# Designing an antibody Fv against a Methanobacterium methyltransferase

The target is methyltransferase type 11 from Methanobacterium.

Target sequence: MFENRKLKKIKKLNKKAAKPEFKSDEILKSLKLHENDRIADIGCGGGYFTFKFSKNVGKNGIVYAVDMELECLDYVKDEAQKQGIKNIETVLAEDGSLELENGLSLVFLRNVFHHIEDPVNYFKHLKQFLAPDGRIVIIDYKKTKKINFVNLFGHYTPEDEILSVMENSGYLLSEKFNFLSSQSFILFKNE

Starting Fv, numbered sequentially along each chain: VH: EVKLEESGGGLVQPGGSMKLSCVASGITLSDYFMSWVRQSPEKGLEWVAEIFIKSNDYATHYAASVKGRFTISRDDSKSSVYLQMNNLRPEDTGIYYCTTWKRSEPGIMYWGQGTSLTVSS VL: DIVLTQSPASLAVSLGQRATISCRASESVPDYGPNDLNWFQQRPGQPPKLLIYATSNLASGVPARFSGSGSGTDFSLNIHPMEEDDTAMYFCQQEYGKYWTFGGGTKLEIK

Predicted complex (target, then binder):
């Protein structure tokens, strides 16, 4: 009974991520994933992007589903088992420390950047886990003229702030996409 | 040298049971996904079952044609994988191979020589 | 299950020439990268041997005259130049569906 309520909440997260306005298919196409990609999905939630990454990189790649919520990670693990997926591993994120496997080709942060308290140190720490050609993908809400939940509760990051933080963390802008009307979508590479 | 050796095949009547074994040497079996694949003139190559590794909680998966009748298991301490086959049917006849794969060596896949199973009156 | 249809069922190729074997899948997974579509060689009396994994990657120890390509539902194995040791059965196999499936096989011979 209690677990059924948590399950419904997690399924709602996935349903929200699938809404057409977030253009998940266009995001995935833009990333140009490869069969040997090693991806960290930071803030994976119910695994909406985790499972799409898993299918696009195949058994030779791997997806690390990273979240602070154990219930989300348990859901992702359980669904992977039900679907016969062998290339997803879960990682519990703890405050002040994130330990990943080395050689990541892509680190994906969607709707996470605005929650990071010390982002320069966070992304400096993350560098050690990246492959030499590794990429960081940041998608986050922009401030808009409309009054909405994002603007009222500060759940956004100005694009200039993302660019400044990543430059100060030792990353180079690789590509910026403009097709998300309410969100920034920016790729960075290791210097 | 890596070697996979299947055993336990033979002749069995329809409705009977048989247990296949696969013993691995030259690898640390716990690192490997393990599968059974069978081959017959009528159906060609057919995947039967797979057992995953510890990070996947040793999940098992079965082809629809064998689900409920076959059980894959592993004993990493004995470097062995097993296939328990119950309620056997003539269409289960074939050569049964065990095979291994691990992600860190994606271009390497080990196969045994196979063990023959015949289900016939 | 995803059905793999190979063609031709049998092929004879002169020494040094090009052999091409096709594999068509009954469905593709919606994705934006390569599929887990593999190729196997099986010589008489031997188990299958991995040749190509994930559409186009050579397995360990496989000579560069083997190549794989394709996307969506259409895939090919190419052997050029054909050599005597290449006389065998060839199978495509998919792992991007929930369950593995194999093609029906193609017998390849020297003409």
């Amino acid at each position: 009974m209690f677990e059924n309520r948590k399950l419904k909440k997690i399924k709602k997260l996935n349903k929200k991520a699938a809404k057409p306005e977030f253009k998940s298919d266009e995001i995935l196409k833009s990333l140009k994933l490869h069969e040997n990609d090693r991806i960290a999905d930071i803030g994976c939630g119910g695994g909406y992007f985790t499972f799409k990454f898993s299918k696009n990189v195949g058994k030779n790649g791997i997806v690390y589903a990273v979240d602070m919520e154990l219930e989300c990670l348990d859901y992702v693990k359980d669904e992977a088992q039900k679907q016969g997926i062998k290339n997803i591993e879960t990682v519990l994120a703890e405050d002040g420390s994130l330990e990943l496997e080395n050689g990541l080709s892509l680190v994906f942060l969607r709707n996470v950047f605005h929650h990071i308290e010390d982002p320069v140190n966070y992304f400096k720490h993350l560098k050690q886990f990246l492959a030499p050609d590794g990429r960081i993908v940041i998608i986050d809400y922009k401030k808009t003229k409309k009054i909405n939940f994002v603007n009222l509760f500060g759940h956004y990051t100005p694009e200039d702030e993302i660019l400044s933080v990543m430059e100060n963390s030792g990353y180079l802008l690789s590509e910026k996409f403009n097709f998300l009307s309410s969100q920034s979508f920016i790729l960075f590479k290791n210097e | 040298e890596v070697k996979l050796e299947e055993s336990g095949g033979g002749l069995v009547q329809p409705g009977g049971s048989m247990k296949l074994s696969c013993v691995a040497s030259g690898i640390t079996l716990s690192d490997y996904f393990m599968s059974w694949v069978r081959q017959s003139p009528e159906k060609g190559l057919e995947w039967v079952a797979e057992i995953f590794i510890k990070s996947n909680d040793y999940a098992t998966h079965y082809a629809a044609s064998v689900k409920g009748r076959f059980t894959i298991s592993r004993d990493d301490s004995k470097s062995s994988v097993y296939l328990q086959m119950n309620n056997l049917r003539p269409e289960d006849t074939g050569i049964y191979y065990c095979t291994t794969w691990k992600r860190s060596e994606p271009g390497i896949m080990y196969w045994g020589q196979g063990t023959s199973l015949t289900v016939s009156s | 299950d995803i059905v793999l249809t190979q063609s031709p069922a049998s092929l004879a190729v002169s020494l040094g020439q090009r052999a091409t074997i096709s594999c068509r899948a009954s469905e593709s997974v919606p994705d934006y990268g390569p599929n887990d579509l593999n190729w196997f060689q099986q010589r008489p009396g031997q188990p299958p041997k991995l040749l190509i994994y994930a559409t186009s990657n050579l397995a360990s120890g496989v000579p560069a005259r083997f190549s794989g390509s394709g996307s969506g539902t259409d895939f090919s194995l190419n052997i050029h130049p054909m050599e005597e040791d290449d006389t065998a059965m060839y199978f495509c196999q998919q792992e991007y569906g929930k369950y593995w499936t194999f093609g029906g096989g193609t017998k390849l011979e020297i003409k």

Nothing here was tested at the bench: all structures and effects on binding are model predictions.

## Variant 1

H:F52R + H:D57A + L:N38R scores far below the starting design, our initial parent. (H: and L: mark the binder's heavy and light chains; target residues have no prefix.) In the parent's CDR-H2, H:F52 rests against G84 and K86, and H:D57 hydrogen-bonds to Q81, while L:N38 grazes K59. The variant cannot be placed reliably, perhaps because it removes an acid and brings arginines toward target lysines.

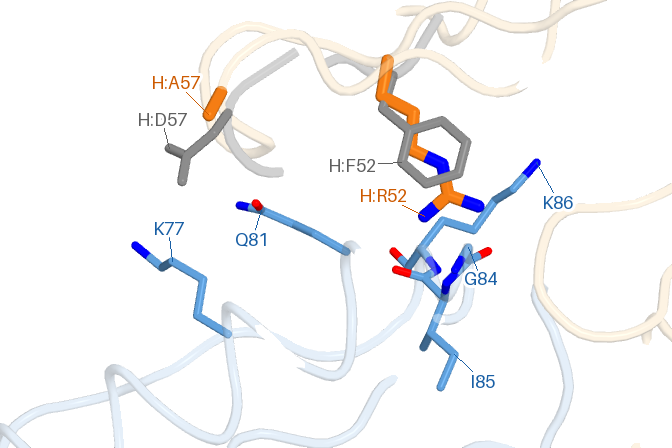
H:F52R and H:D57A overlaid on the parent's pose near K77, Q81 and G84–K86, with old side chains gray, new ones orange and target residues blue. Throughout, dashed lines are the polar contacts of just the one model drawn; only those that persist from model to model count as bonds in the text.

## Variant 2

H:M109D + L:Y99I is predicted to impair binding severely, leaving no dependable binding mode. Neither CDR3 residue consistently touches the target in the parent, so contacts don't explain the loss. They may support the loops from within.

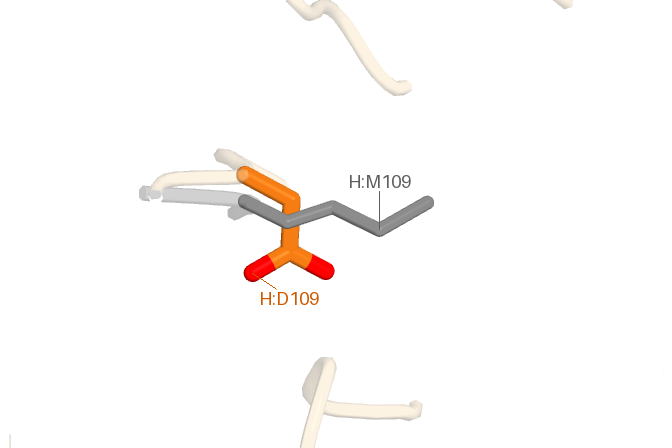
H:M109D, with no target residue near enough to draw.

## Variant 3

H:R103D + L:D31L + L:Y32L is computed to be highly unfavorable. H:R103 reaches from CDR-H3 to hydrogen-bond with the backbone of K59, G61 and K86, which a short aspartate is unlikely to manage. In CDR-L1, L:Y32 lies against L28, K29 and N56, and L:D31 brushes K55 and N56. The variant's pose is too uncertain to show which contacts survive.

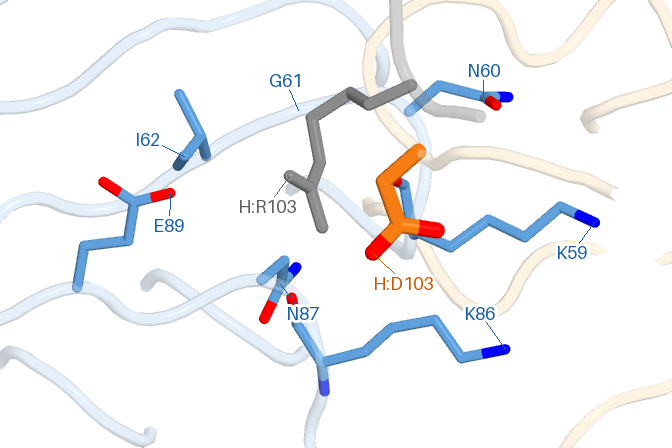
H:R103D overlaid on the parent's pose beside K59–I62, K86 and N87.

## Variant 4

H:S55G + H:R103K + L:Y53L is expected to reduce affinity sharply, and finds no convincing pose. Lysine keeps the charge of H:R103 but lacks its flat, branched array of hydrogen-bond donors. That may matter, though the variant also removes the L:Y53 ring from N60 and the H:S55 hydroxyl near E89.

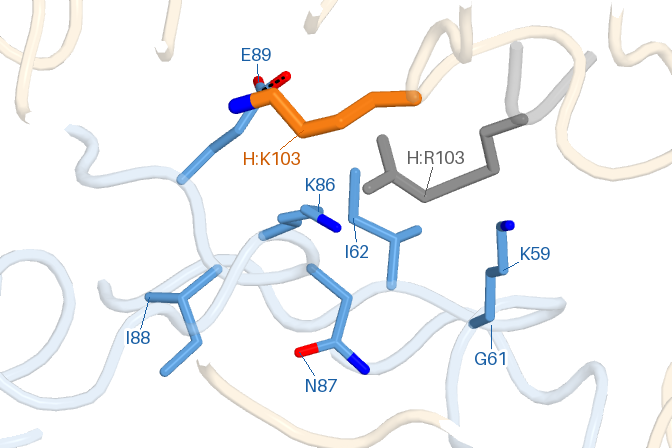
H:R103K near K59, G61, I62 and K86–E89.

## Variant 5

H:R103E + L:Y32R is predicted to destabilize the complex greatly, and its placement is unresolved. Glutamate cannot donate hydrogen bonds to backbone carbonyls as arginine can. Meanwhile, an arginine at L:32 could be repelled by K29, which the tyrosine touches.

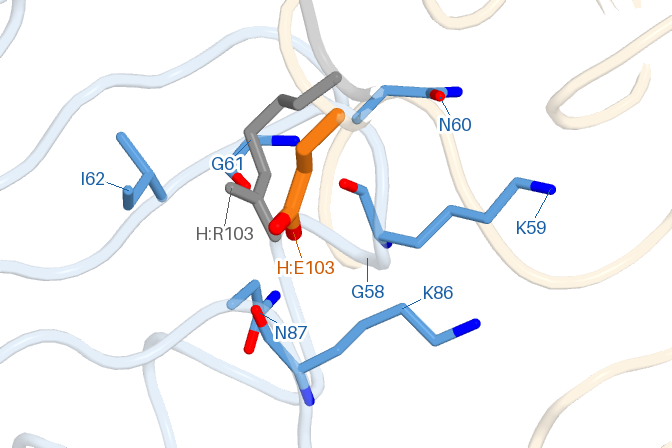
H:R103E superimposed on the parent's pose by G58–I62, K86 and N87.

## Variant 6

H:A59V + H:R103L + L:V29N scores well below the parent, with no trustworthy pose. H:A59 and L:V29 only skim Q81 and K55, respectively, so suspicion falls on H:R103L. Leucine might imitate arginine's packing against N60, I62 and N87, but its side chain cannot hydrogen-bond.

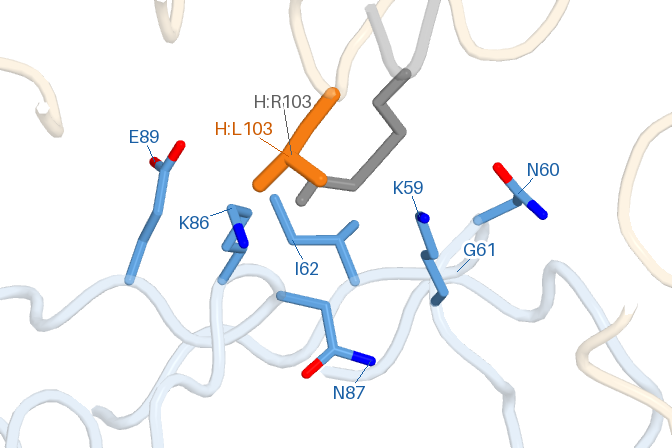
H:R103L beside K59–I62, K86, N87 and E89.

## Variant 7

For H:F52N + H:R103K, binding is predicted to be badly impaired, and the model cannot settle on a complex. Both original residues touch K86. Giving up the aromatic ring and the guanidinium together plausibly loosens the hold on that loop.

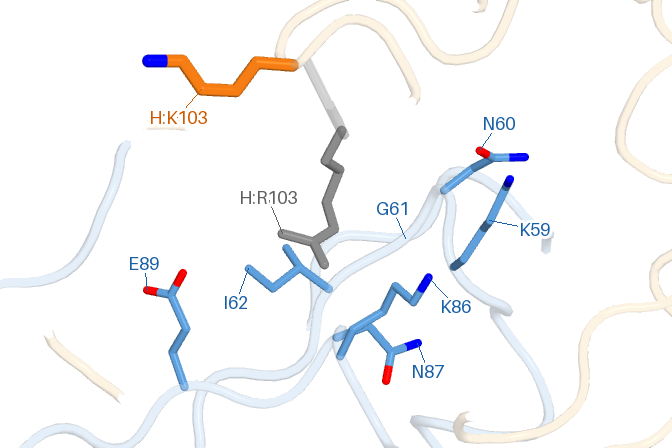
H:R103K laid over the parent's pose near K59–I62, K86, N87 and E89.

## Variant 8

H:R103H + L:Y53F is computed to be strongly unfavorable, again without a credible pose. Phenylalanine retains the framework ring that meets N60, whereas histidine is shorter than arginine and mostly neutral. H:R103H is the likelier cause, though the missing tyrosine hydroxyl could contribute.

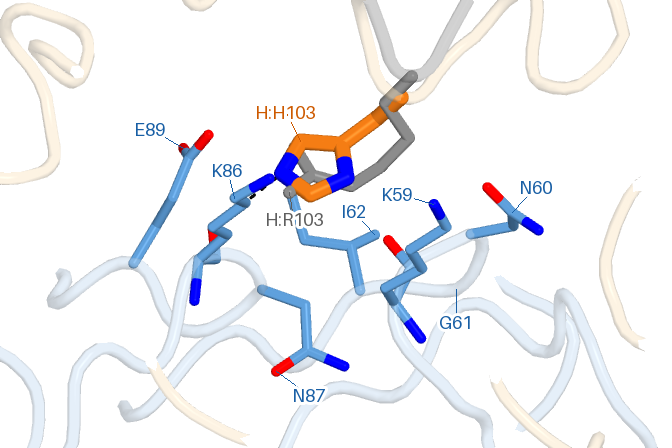
H:R103H next to K59–I62, K86, N87 and E89.

## Variant 9

With L:Y32P + L:D36Y + L:E95Y, affinity is expected to fall steeply, and the pose becomes uncertain. In the parent, L:D36 hydrogen-bonds to the backbone of K59, and L:E95 in CDR-L3 forms a salt bridge with its side chain. Tyrosines would leave that lysine without these acidic partners. Proline may also distort CDR-L1, where the L:Y32 backbone bonds to N56.

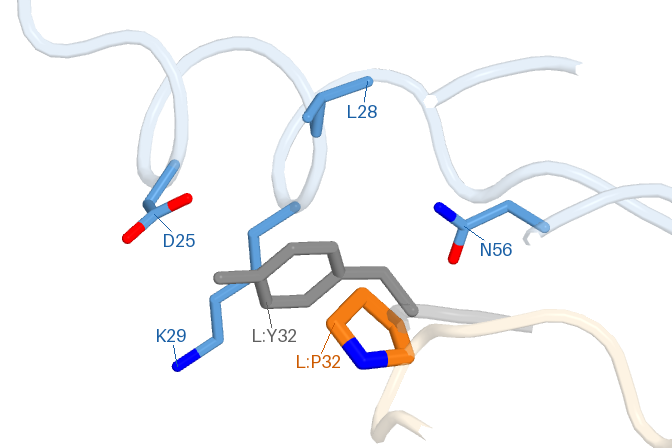
L:Y32P overlaid on the parent's pose near D25, L28, K29 and N56.

## Variant 10

H:N56Q + L:N57K + L:K98A is predicted to improve binding and becomes the parent. H:N56 in CDR-H2 only grazes the target. The longer glutamine hydrogen-bonds to E89 and the backbone of K86 and I88, while its own backbone bonds to Q81. Next door, H:S55 gains a hydrogen bond to E89 and H:D57 a salt bridge with K77.

The light chain gives up contacts: L:N57K loses a hydrogen bond to E35, L:K98A loses one to the K82 backbone, and L:Y32 pulls away from K29 and N56. The richer CDR-H2 network probably outweighs these losses, although no change is tested alone.

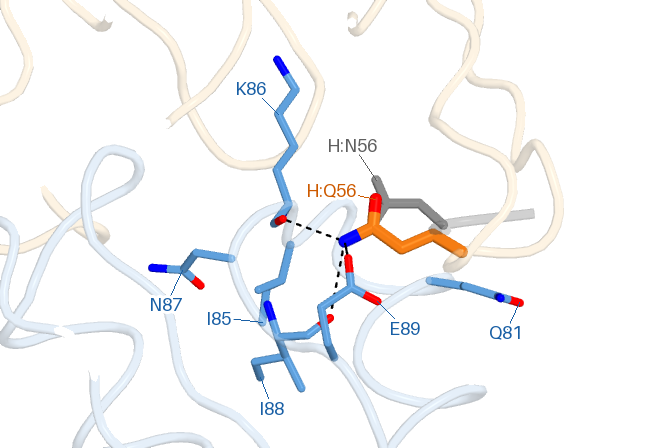
H:N56Q alongside Q81 and I85–E89.

## Variant 11

H:M34V + L:G33A scores above the parent, and both changes are kept. The CDR-L1 glycine has only glancing contact with K55 and G58; alanine settles against N56 and may stiffen the loop. H:34, in CDR-H1, makes no lasting target contact as either residue, so any contribution is presumably indirect.

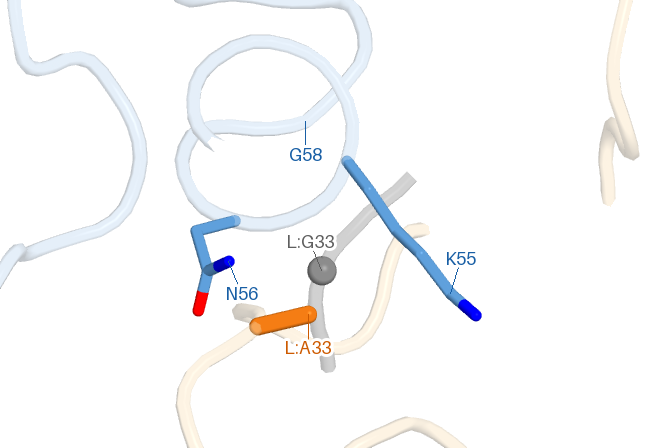
L:G33A near K55, N56 and G58.

## Variant 12

L:Y32I + L:L37R is predicted to stabilize the complex and is carried forward. Where the tyrosine leans on N56, isoleucine meets Q83. L:A33 now touches I85, and L:D31 forms a salt bridge with K55, suggesting that CDR-L1 has reseated. L:37 has no steady contact before or after, but could influence the loop's shape. Earlier replacements of L:Y32 had a different parent and other companions, so they do not show that isoleucine is uniquely suitable.

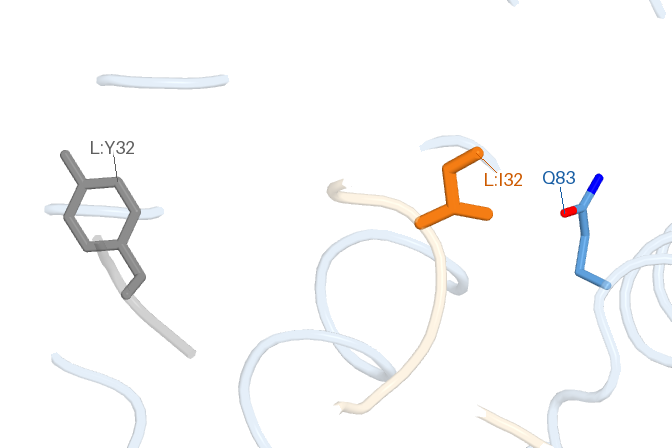
L:Y32I beside Q83, with the parent laid onto the new pose.

## Variant 13

L:T55A + L:A98P is expected to reduce affinity, so the parent stays. By now, L:A98 makes a backbone-to-backbone hydrogen bond with G84. Proline, which has no amide hydrogen, keeps the packing but loses that bond. The H:Q56 bond to E89, the H:R103 bond to K86 and the H:H61 packing on G84 also go, and H:R103 approaches the like-charged R38. A new salt bridge from L:K57 to E35 apparently cannot compensate. L:55, in CDR-L2, stays out of steady contact.

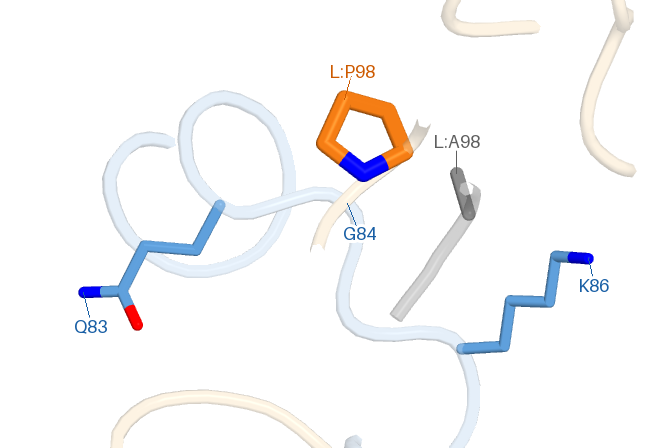
L:A98P by Q83, G84 and K86.

## Variant 14

H:A59H + L:P34N is computed to be unfavorable and is not kept. Histidine sits against Q81 just as alanine does. Asparagine retains the proline's contact with I85 and trades packing on G58 for a hydrogen bond to the G84 backbone. L:A33 shifts from I85 to S54, L:I32 leaves Q83, and L:A98 loses its bond to G84, although L:K57 pairs with E35. The proline may be holding CDR-L1 in shape.

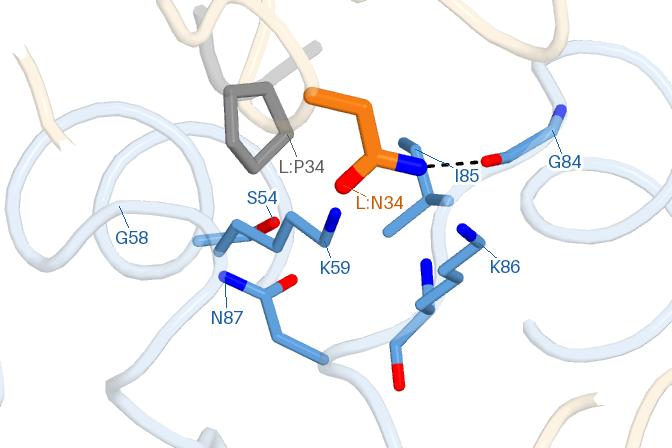
L:P34N near S54, G58, K59 and G84–N87.

## What the target wants

The best design is variant 12, which carries H:M34V + H:N56Q + L:Y32I + L:G33A + L:L37R + L:N57K + L:K98A. It scores far above the start, with a confidently predicted interface.

Final sequence: VH: EVKLEESGGGLVQPGGSMKLSCVASGITLSDYFVSWVRQSPEKGLEWVAEIFIKSQDYATHYAASVKGRFTISRDDSKSSVYLQMNNLRPEDTGIYYCTTWKRSEPGIMYWGQGTSLTVSS VL: DIVLTQSPASLAVSLGQRATISCRASESVPDIAPNDRNWFQQRPGQPPKLLIYATSKLASGVPARFSGSGSGTDFSLNIHPMEEDDTAMYFCQQEYGAYWTFGGGTKLEIK

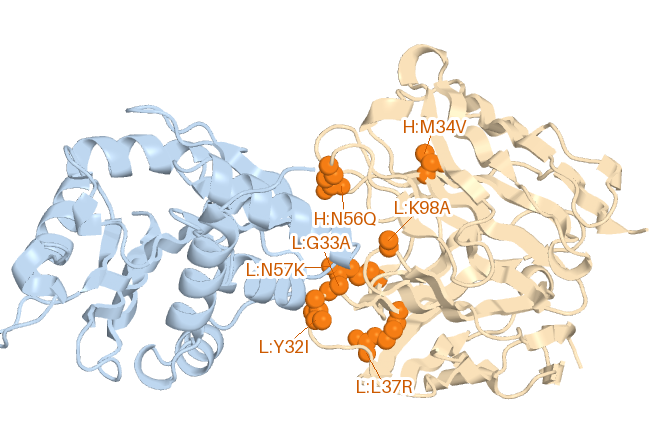
The final complex, with the target pale blue, the binder pale orange and side chains that differ from the start as orange spheres.

The predictions favor a binder that grips the exposed backbone of the target's G58–G61 and G84–N87 loops. Arginine at H:103 spans both, and every variant replacing it scores far lower, though always alongside other changes. Glutamine at H:56 extends the hydrogen bonding to I88 and E89.

Target lysines are best met with acids: H:E50 for K86, H:D57 for K77, L:D31 for K55, and L:E95 for K59 and K86. Aromatic rings at H:F33, H:F52 and H:W101 cover K86 and K59. Compact nonpolar residues at L:32–34 fit against Q83, I85 and G58, while alanine at L:98 bonds to G84 through its backbone.

The predictions argue against removing those acids, introducing proline at L:98 or replacing it at L:34. They also urge caution with H:M109 and L:Y99, which appear to matter, singly or together, without steadily touching the target.